User: A cysteine sits beside a glutamate on a short helix of my target, the RCK C-terminal domain of the putative transport protein ASA_0825 from Aeromonas salmonicida.

The target is: DLFEQHAGKTKESLQTINIAVRNPNMHGLMLCEIPSLDESDVICSRLKRGEELMVPRSDSRIELGDLLHLVGERHALHKVLLVLGE

The starting nanobody is: QVQLVESGGGLVQPGGSLRLSCAASRSNFSKSLVGWYRQAPGKERESVASHTSRGNAYYADSVKGRFTISRDNAKNTVYLQMNSLKPEDTAVYYCTTIDSVTGEMSWGQGTQVTVSS

Computed backbone of the complex, before any changes:
Amino acid sequence: DLFEQHAGKTKESLQTINIAVRNPNMHGLMLCEIPSLDESDVICSRLKRGEELMVPRSDSRIELGDLLHLVGERHALHKVLLVLGE
Amino acid sequence: QVQLVESGGGLVQPGGSLRLSCAASRSNFSKSLVGWYRQAPGKERESVASHTSRGNAYYADSVKGRFTISRDNAKNTVYLQMNSLKPEDTAVYYCTTIDSVTGEMSWGQGTQVTVSS
């Protein structure tokens, strides 16, 4: 559980969430094109598509139904949640 | 609070063209994801085209090659050029934005496009 260990060490200002891509406007976009994500200190550390788990890059394309592992401050994560449709 | 006003809809024959416009009031389009949705009677709304703040355009498969989205940031306006129109394109077309700061989606009131012989 590498993810939780690192989040725990970065203290109270950072949180980790898993969020599904439910907004159809996000399908096919690169990570760097997602509103609020591009302008925040939120990091997408993993992308799960079906049973495949990947380490995404800024130009990785997302699809409806993808599960994104996001790390960031609560207020920044909330904005990304609104965009992605969770 | 962003107001979005669509125009350019109407009645056109199959194979015809229309250009939709959407003007935003007091909005900064340059940082927003902007786009077009449509809703035909009895169907769910569907995304038609989007234009990201980085300048990339994305299209639904059903309209690729026929529709072109563009924006003019100086005029706070997004356009949808619709060519080779088909009866299946008949719908109310809505302009949309997603604010990059808040993540909130805004909608226009819609403009009717009817493709009929």

How should I read replacements in this binder?

Reply: Each step is compared with the running best, and numbering is sequential along each chain. All structures and outcomes here are model predictions, plausible but untested by experiment.

User: First come N to E at position 56 and S to L at position 100. N56 hydrogen-bonds to target E33, and the S100 backbone to target S36. Which way does binding move?

Reply: Downward, most likely, and no reliable pose emerges. A glutamate may repel target E33, but either replacement could be responsible.

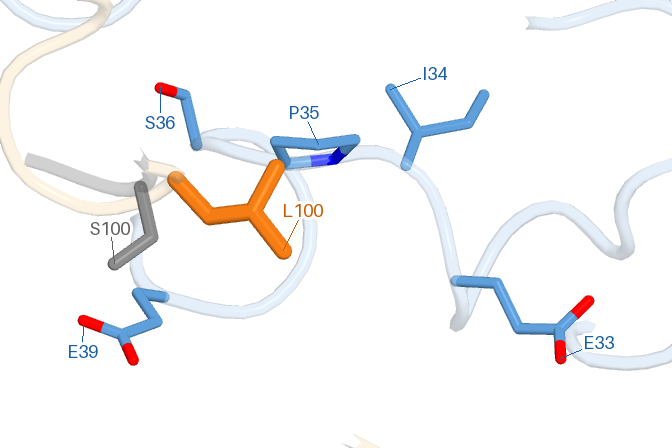
S to L at position 100 near target P35 and S36, overlaid on the earlier pose, with the old side chain gray, the new orange and target residues blue. The close-ups each come from a single predicted structure, whose polar contacts are dashed; a bond that most other predictions lack is treated as absent in the text.

User: Y58 lies against target L29 and E33 and hydrogen-bonds to E33 and R61. Does Y to W at position 58 improve affinity?

Reply: No, predicted affinity drops, and the placement becomes uncertain. Tryptophan is bulkier and lacks the hydroxyl, so it may fit these partners poorly.

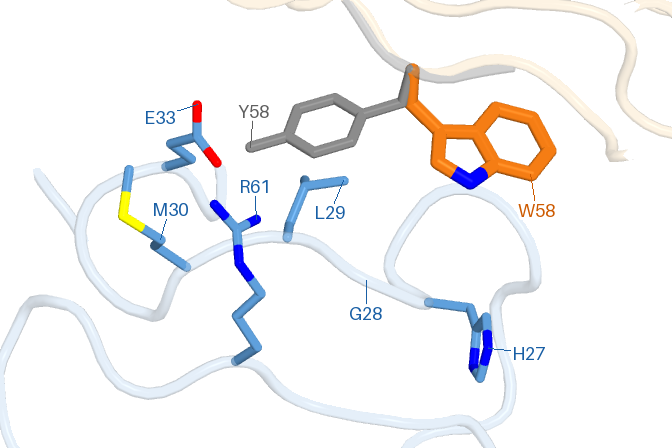
Y to W at position 58, overlaid on the earlier pose, near target L29, E33 and R61.

User: D99 only grazes target S36. Does D to S at position 99 make a stronger partner?

Reply: Yes, a stronger one is predicted, and it becomes the running best. S99 merely brushes target P35 and S36, while binder R54 gains contact with target E33 and S100 loses its backbone-to-backbone bond. Shedding negative charge near an acidic surface may help.

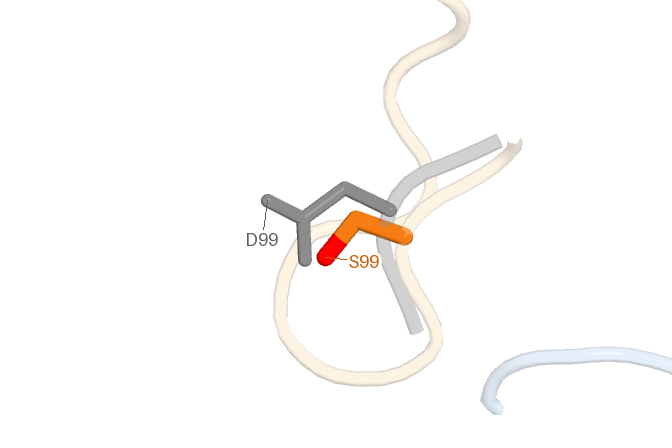
D to S at position 99, with no target residue close enough to draw.

User: R54 touches target C32 and E33 and forms a salt bridge with D38, while T102 skims target S36, K79 and L82. Where do R to A at position 54 and T to S at position 102 take binding?

Reply: Far downward in the model, with no dependable pose. Alanine offers target D38 no polar partner, a possible cause that this pair cannot isolate.

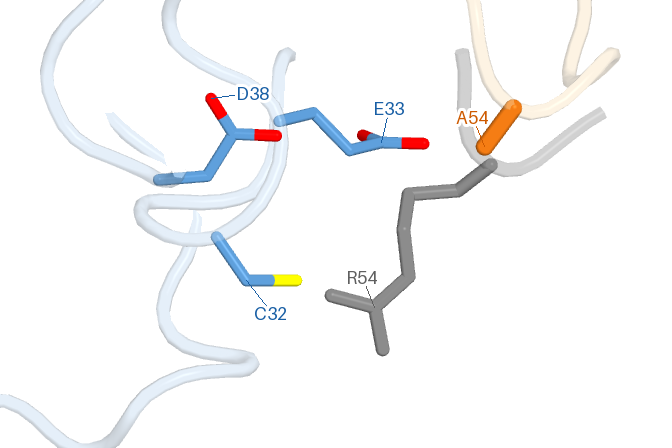
R to A at position 54, with target C32, E33 and D38.

User: A57 has no lasting contact, and M105 grazes target N25. Do A to T at position 57 and M to R at position 105 raise affinity?

Reply: Yes, predicted affinity rises greatly, and both carry forward. T57 makes no lasting contact, while R105 rests on target N25 and hydrogen-bonds to its backbone. The pose shifts: binder Y37 leaves target N25, binder L33 moves from target P35 to L29 and E33, and binder S50 bonds to E33. Arginine's reach and charge plausibly help, though the pair shares the credit.

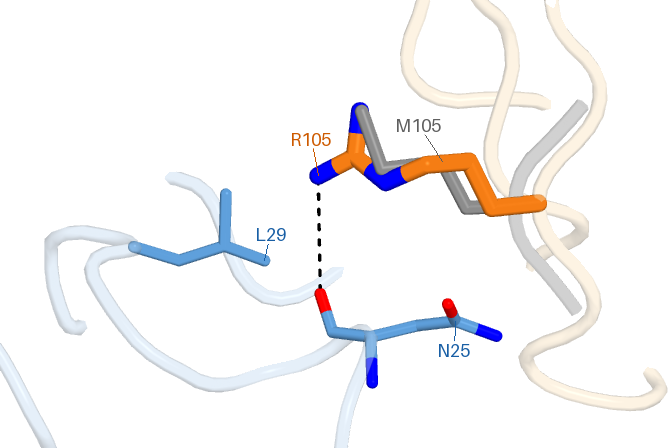
M to R at position 105 beside target N25 and L29, with the old binder overlaid on the new pose.

User: I98 nestles against target N25, M26, L29 and P35, and the G103 backbone bonds to target N23 and N25. Do I to H at position 98 and G to W at position 103 give a stronger partner?

Reply: No, a much weaker one is expected, without a clear pose. Histidine may be too polar for that patch, or tryptophan too large for glycine's place.

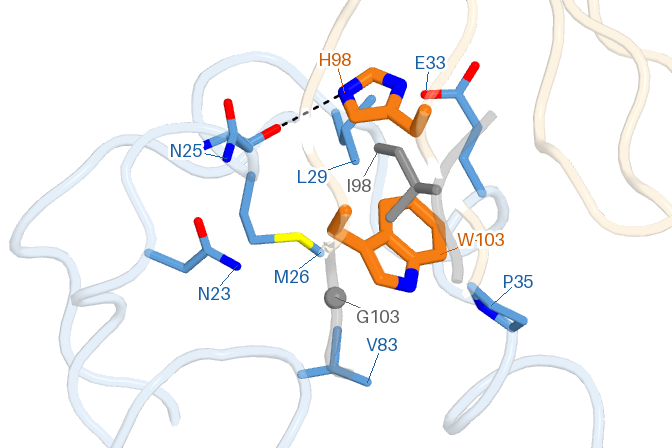
I to H at position 98 and G to W at position 103, near target N23, N25, M26, L29 and P35.

User: K31 brushes target E39, and S53 hydrogen-bonds to it. How does binding move with K to H at position 31 and S to N at position 53?

Reply: Probably nowhere, so the running best stays. H31 makes no lasting contact, while N53 keeps the bond and leans on target E39. Binder R54 gains a backbone bond to target D38 and R105 loses its bond to target N25, changes that may cancel.

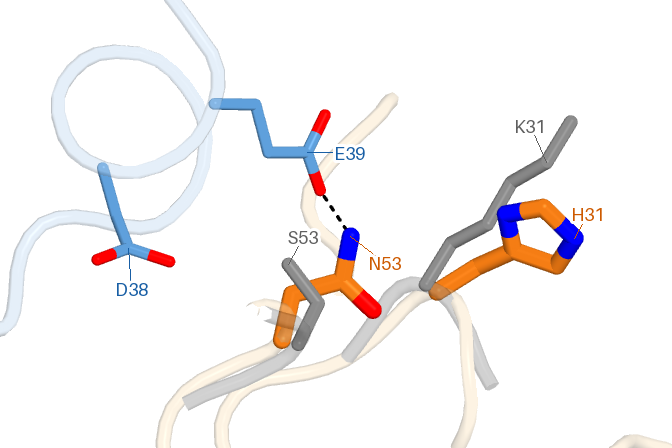
K to H at position 31 and S to N at position 53, with target D38 and E39.

User: S100 now touches target P35 and bonds to E39, and R105 holds target N25. Do S to T at position 100 and R to N at position 105 improve affinity?

Reply: No, computed affinity falls sharply, and no pose is trustworthy. Threonine's extra methyl might crowd the target, or asparagine might lack arginine's reach.

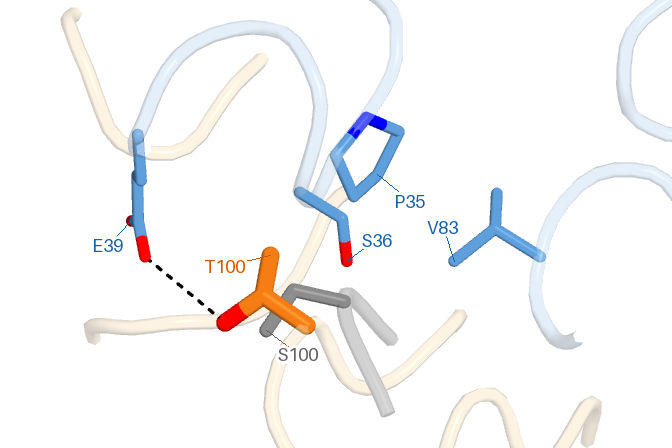
S to T at position 100, near target P35, S36 and E39.

User: T52 touches and hydrogen-bonds to target D38, and I98 covers the patch around target M26. Is the partner stronger with T to I at position 52 and I to P at position 98?

Reply: No, it is predicted to be far weaker, with no settled pose. Isoleucine cannot make that side-chain bond, and proline may distort CDR3; either could suffice.

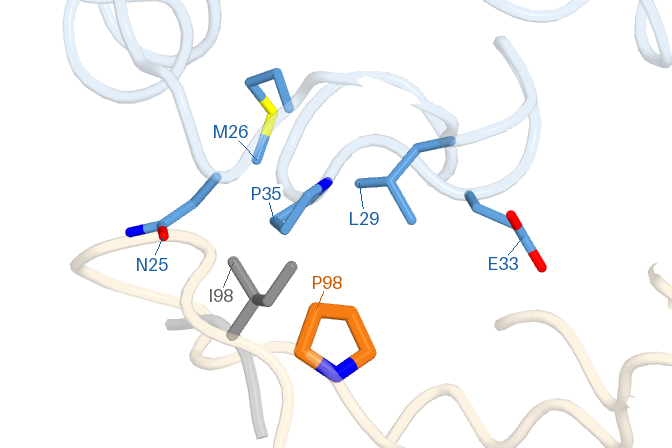
I to P at position 98, with target N25, M26, L29 and P35.

User: Which way does binding go with I to F at position 98 alone, against that same patch?

Reply: Steeply downward, most likely. F98 keeps target N25, M26 and L29 but trades P35 for V83, and binder S53 and R105 lose their hydrogen bonds. The ring probably nudges the binder out of place, suggesting that shape matters as well as hydrophobicity.

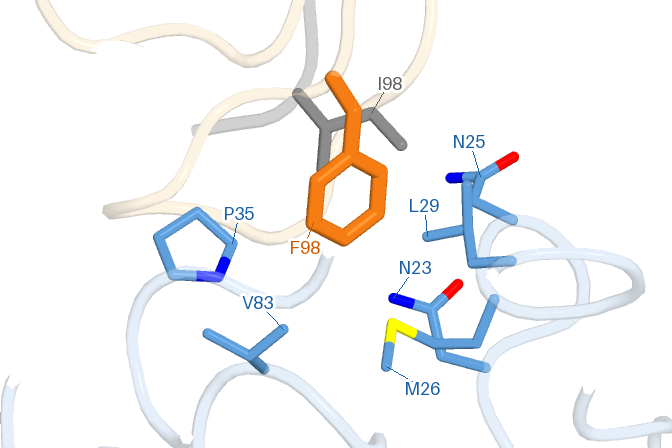
I to F at position 98, among target M26, L29, P35 and V83.

User: S50 bonds to target E33, and R105 to the backbone of target N25. Do S to R at position 50 and R to T at position 105 improve affinity?

Reply: No, modelled affinity drops. R50 forms a salt bridge with target E33 and touches L29, and T105 bonds to target N25 without packing against it. Binder T52, S53 and Y58 lose contacts with target D38, E39 and C32 respectively, despite gains nearby. The rearrangement may cost more than the salt bridge earns.

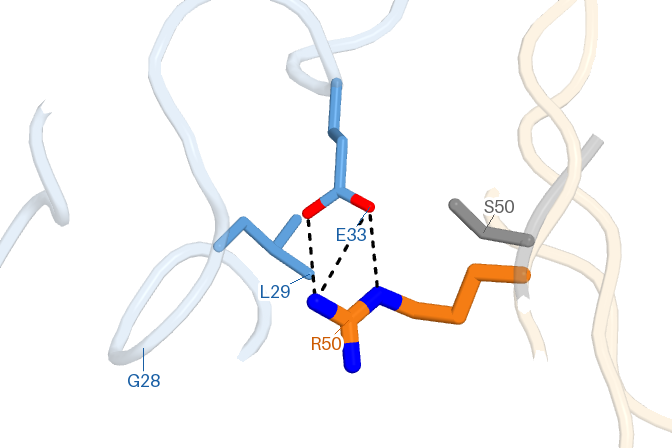
S to R at position 50, beside target L29 and E33.

User: The G103 backbone bonds to target N23 and N25. Does G to V at position 103 make a stronger partner?

Reply: No, a far weaker one is predicted. V103 touches target M26 and V83 but loses the N23 bond. Binder I98 loses target N25 and P35, and S53 loses target E39. A side chain here seems to wedge the surfaces apart.

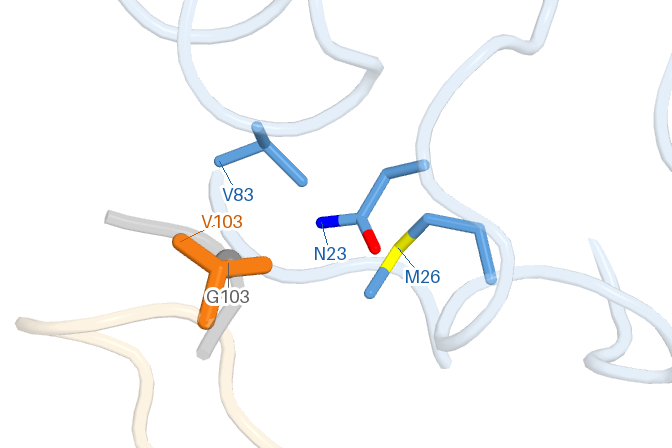
G to V at position 103, with target N23, M26 and V83.

User: T102 skims target N23, L82 and V83. Where does T to H at position 102 send binding?

Reply: It likely stays flat, leaving the running best unchanged. H102 rests on target L82 and makes a backbone bond to N23, but binder I98, S100 and R105 each give up a contact, perhaps offsetting the gain.

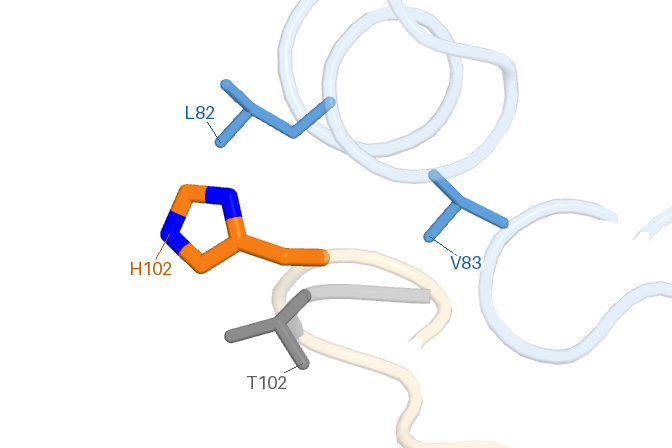
T to H at position 102, near target L82 and V83.

User: T52 engages target D38, and R105 target N25. Do T to R at position 52 and R to S at position 105 improve affinity?

Reply: No, predicted affinity plunges, and the pose is unresolved. Arginine may be too long at 52 despite its complementary charge, or serine too short at 105.

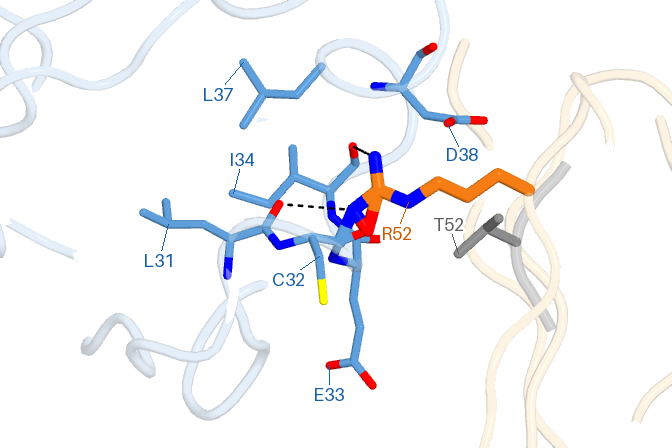
T to R at position 52, near target C32, E33 and D38.

User: Y58 now lies on target M30, C32 and E33, and G103 bonds to target N23 and N25. Do Y to T at position 58 and G to W at position 103 give a stronger partner?

Reply: No, a much weaker one is expected, with no convincing pose. Threonine covers less surface, and tryptophan probably crowds the spot where even valine fares badly.

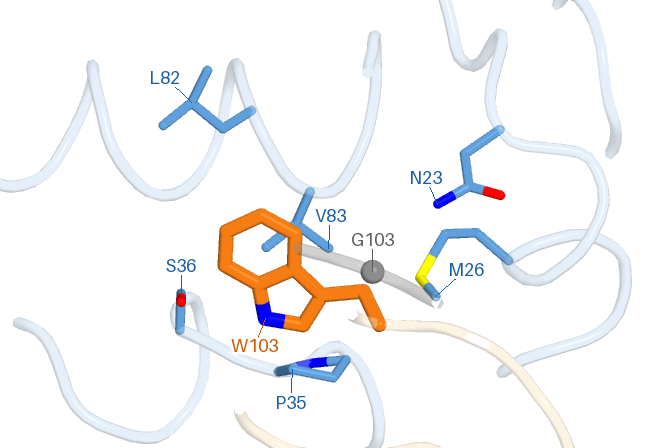
G to W at position 103, near target N23, M26 and V83.

User: S100 touches target P35 and bonds to E39. Which way does S to L at position 100 move binding on its own?

Reply: Downward, by the prediction. L100 touches target P35, S36 and E39 but cannot keep the hydroxyl's bond. Binder S53 and R54 gain bonds to target D38, while I98 loses target N25 and P35. Extra bulk probably unseats the loop.

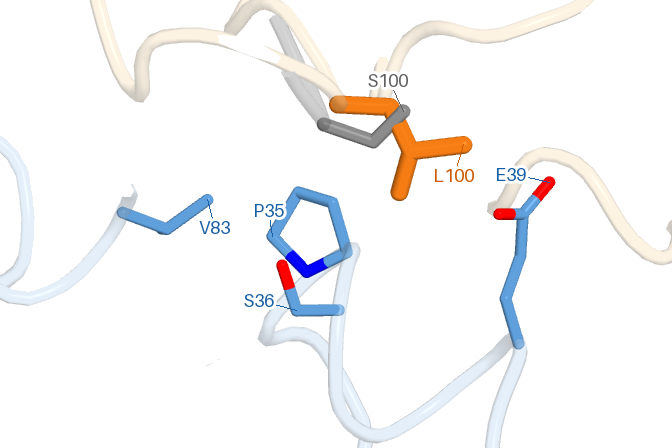
S to L at position 100, with target P35, S36 and E39.

User: V34 has no lasting contact, while R54 lies against target D38 and E39 and bonds to the D38 backbone. Do V to A at position 34 and R to S at position 54 improve affinity?

Reply: Yes, predicted affinity improves, and both carry forward. S54 bonds to target D38 through backbone and side chain, while A34 stays out of contact. A small donor may suit the shifted pose, though A34 could contribute indirectly.

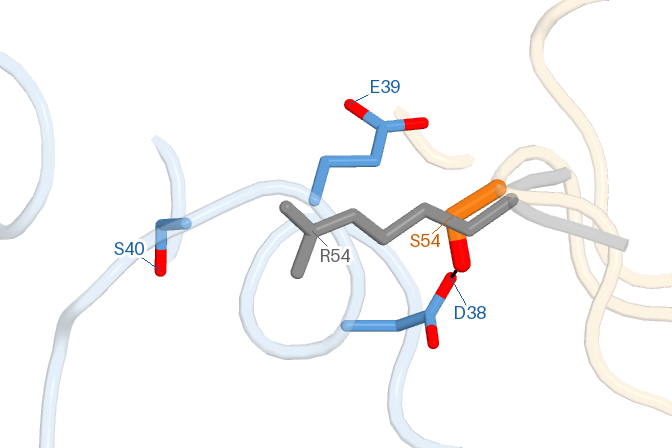
R to S at position 54, beside target D38 and E39.

User: Which design is best overall, and what does this target want?

Reply: That latest design, with a confidently modelled interface, is predicted to bind far better than the start. It carries the new A34, S54, T57, S99 and R105.

Its sequence is: QVQLVESGGGLVQPGGSLRLSCAASRSNFSKSLAGWYRQAPGKERESVASHTSSGNTYYADSVKGRFTISRDNAKNTVYLQMNSLKPEDTAVYYCTTISSVTGERSWGQGTQVTVSS

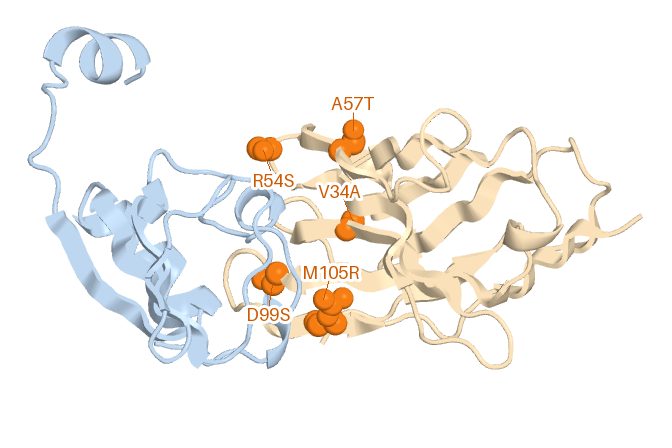
The whole final complex, target pale blue and binder pale orange, with side chains that differ from the start as orange spheres.

The predictions favor compact hydrogen-bonding side chains facing the target's acids: binder S50 at E33, binder T52, S54 and N56 at D38, and binder S53 and S100 at E39. They favor aliphatic packing from binder I98 on target M26, L29 and P35 and from binder L33 on target L29, with binder Y58 across target M30, C32 and E33. Near target N25, they favor glycine at 103 for close backbone bonding and a long arginine at 105, though every replacement of that arginine comes paired with another. Positions 31, 53 and 102 appear more tolerant.

The predictions argue against bulk at 100 or 103, a ring at 98 and tryptophan at 58. Less certainly, they discourage acids near this acidic surface and arginine at 50 or 52, where opposite charge alone seems not to be enough.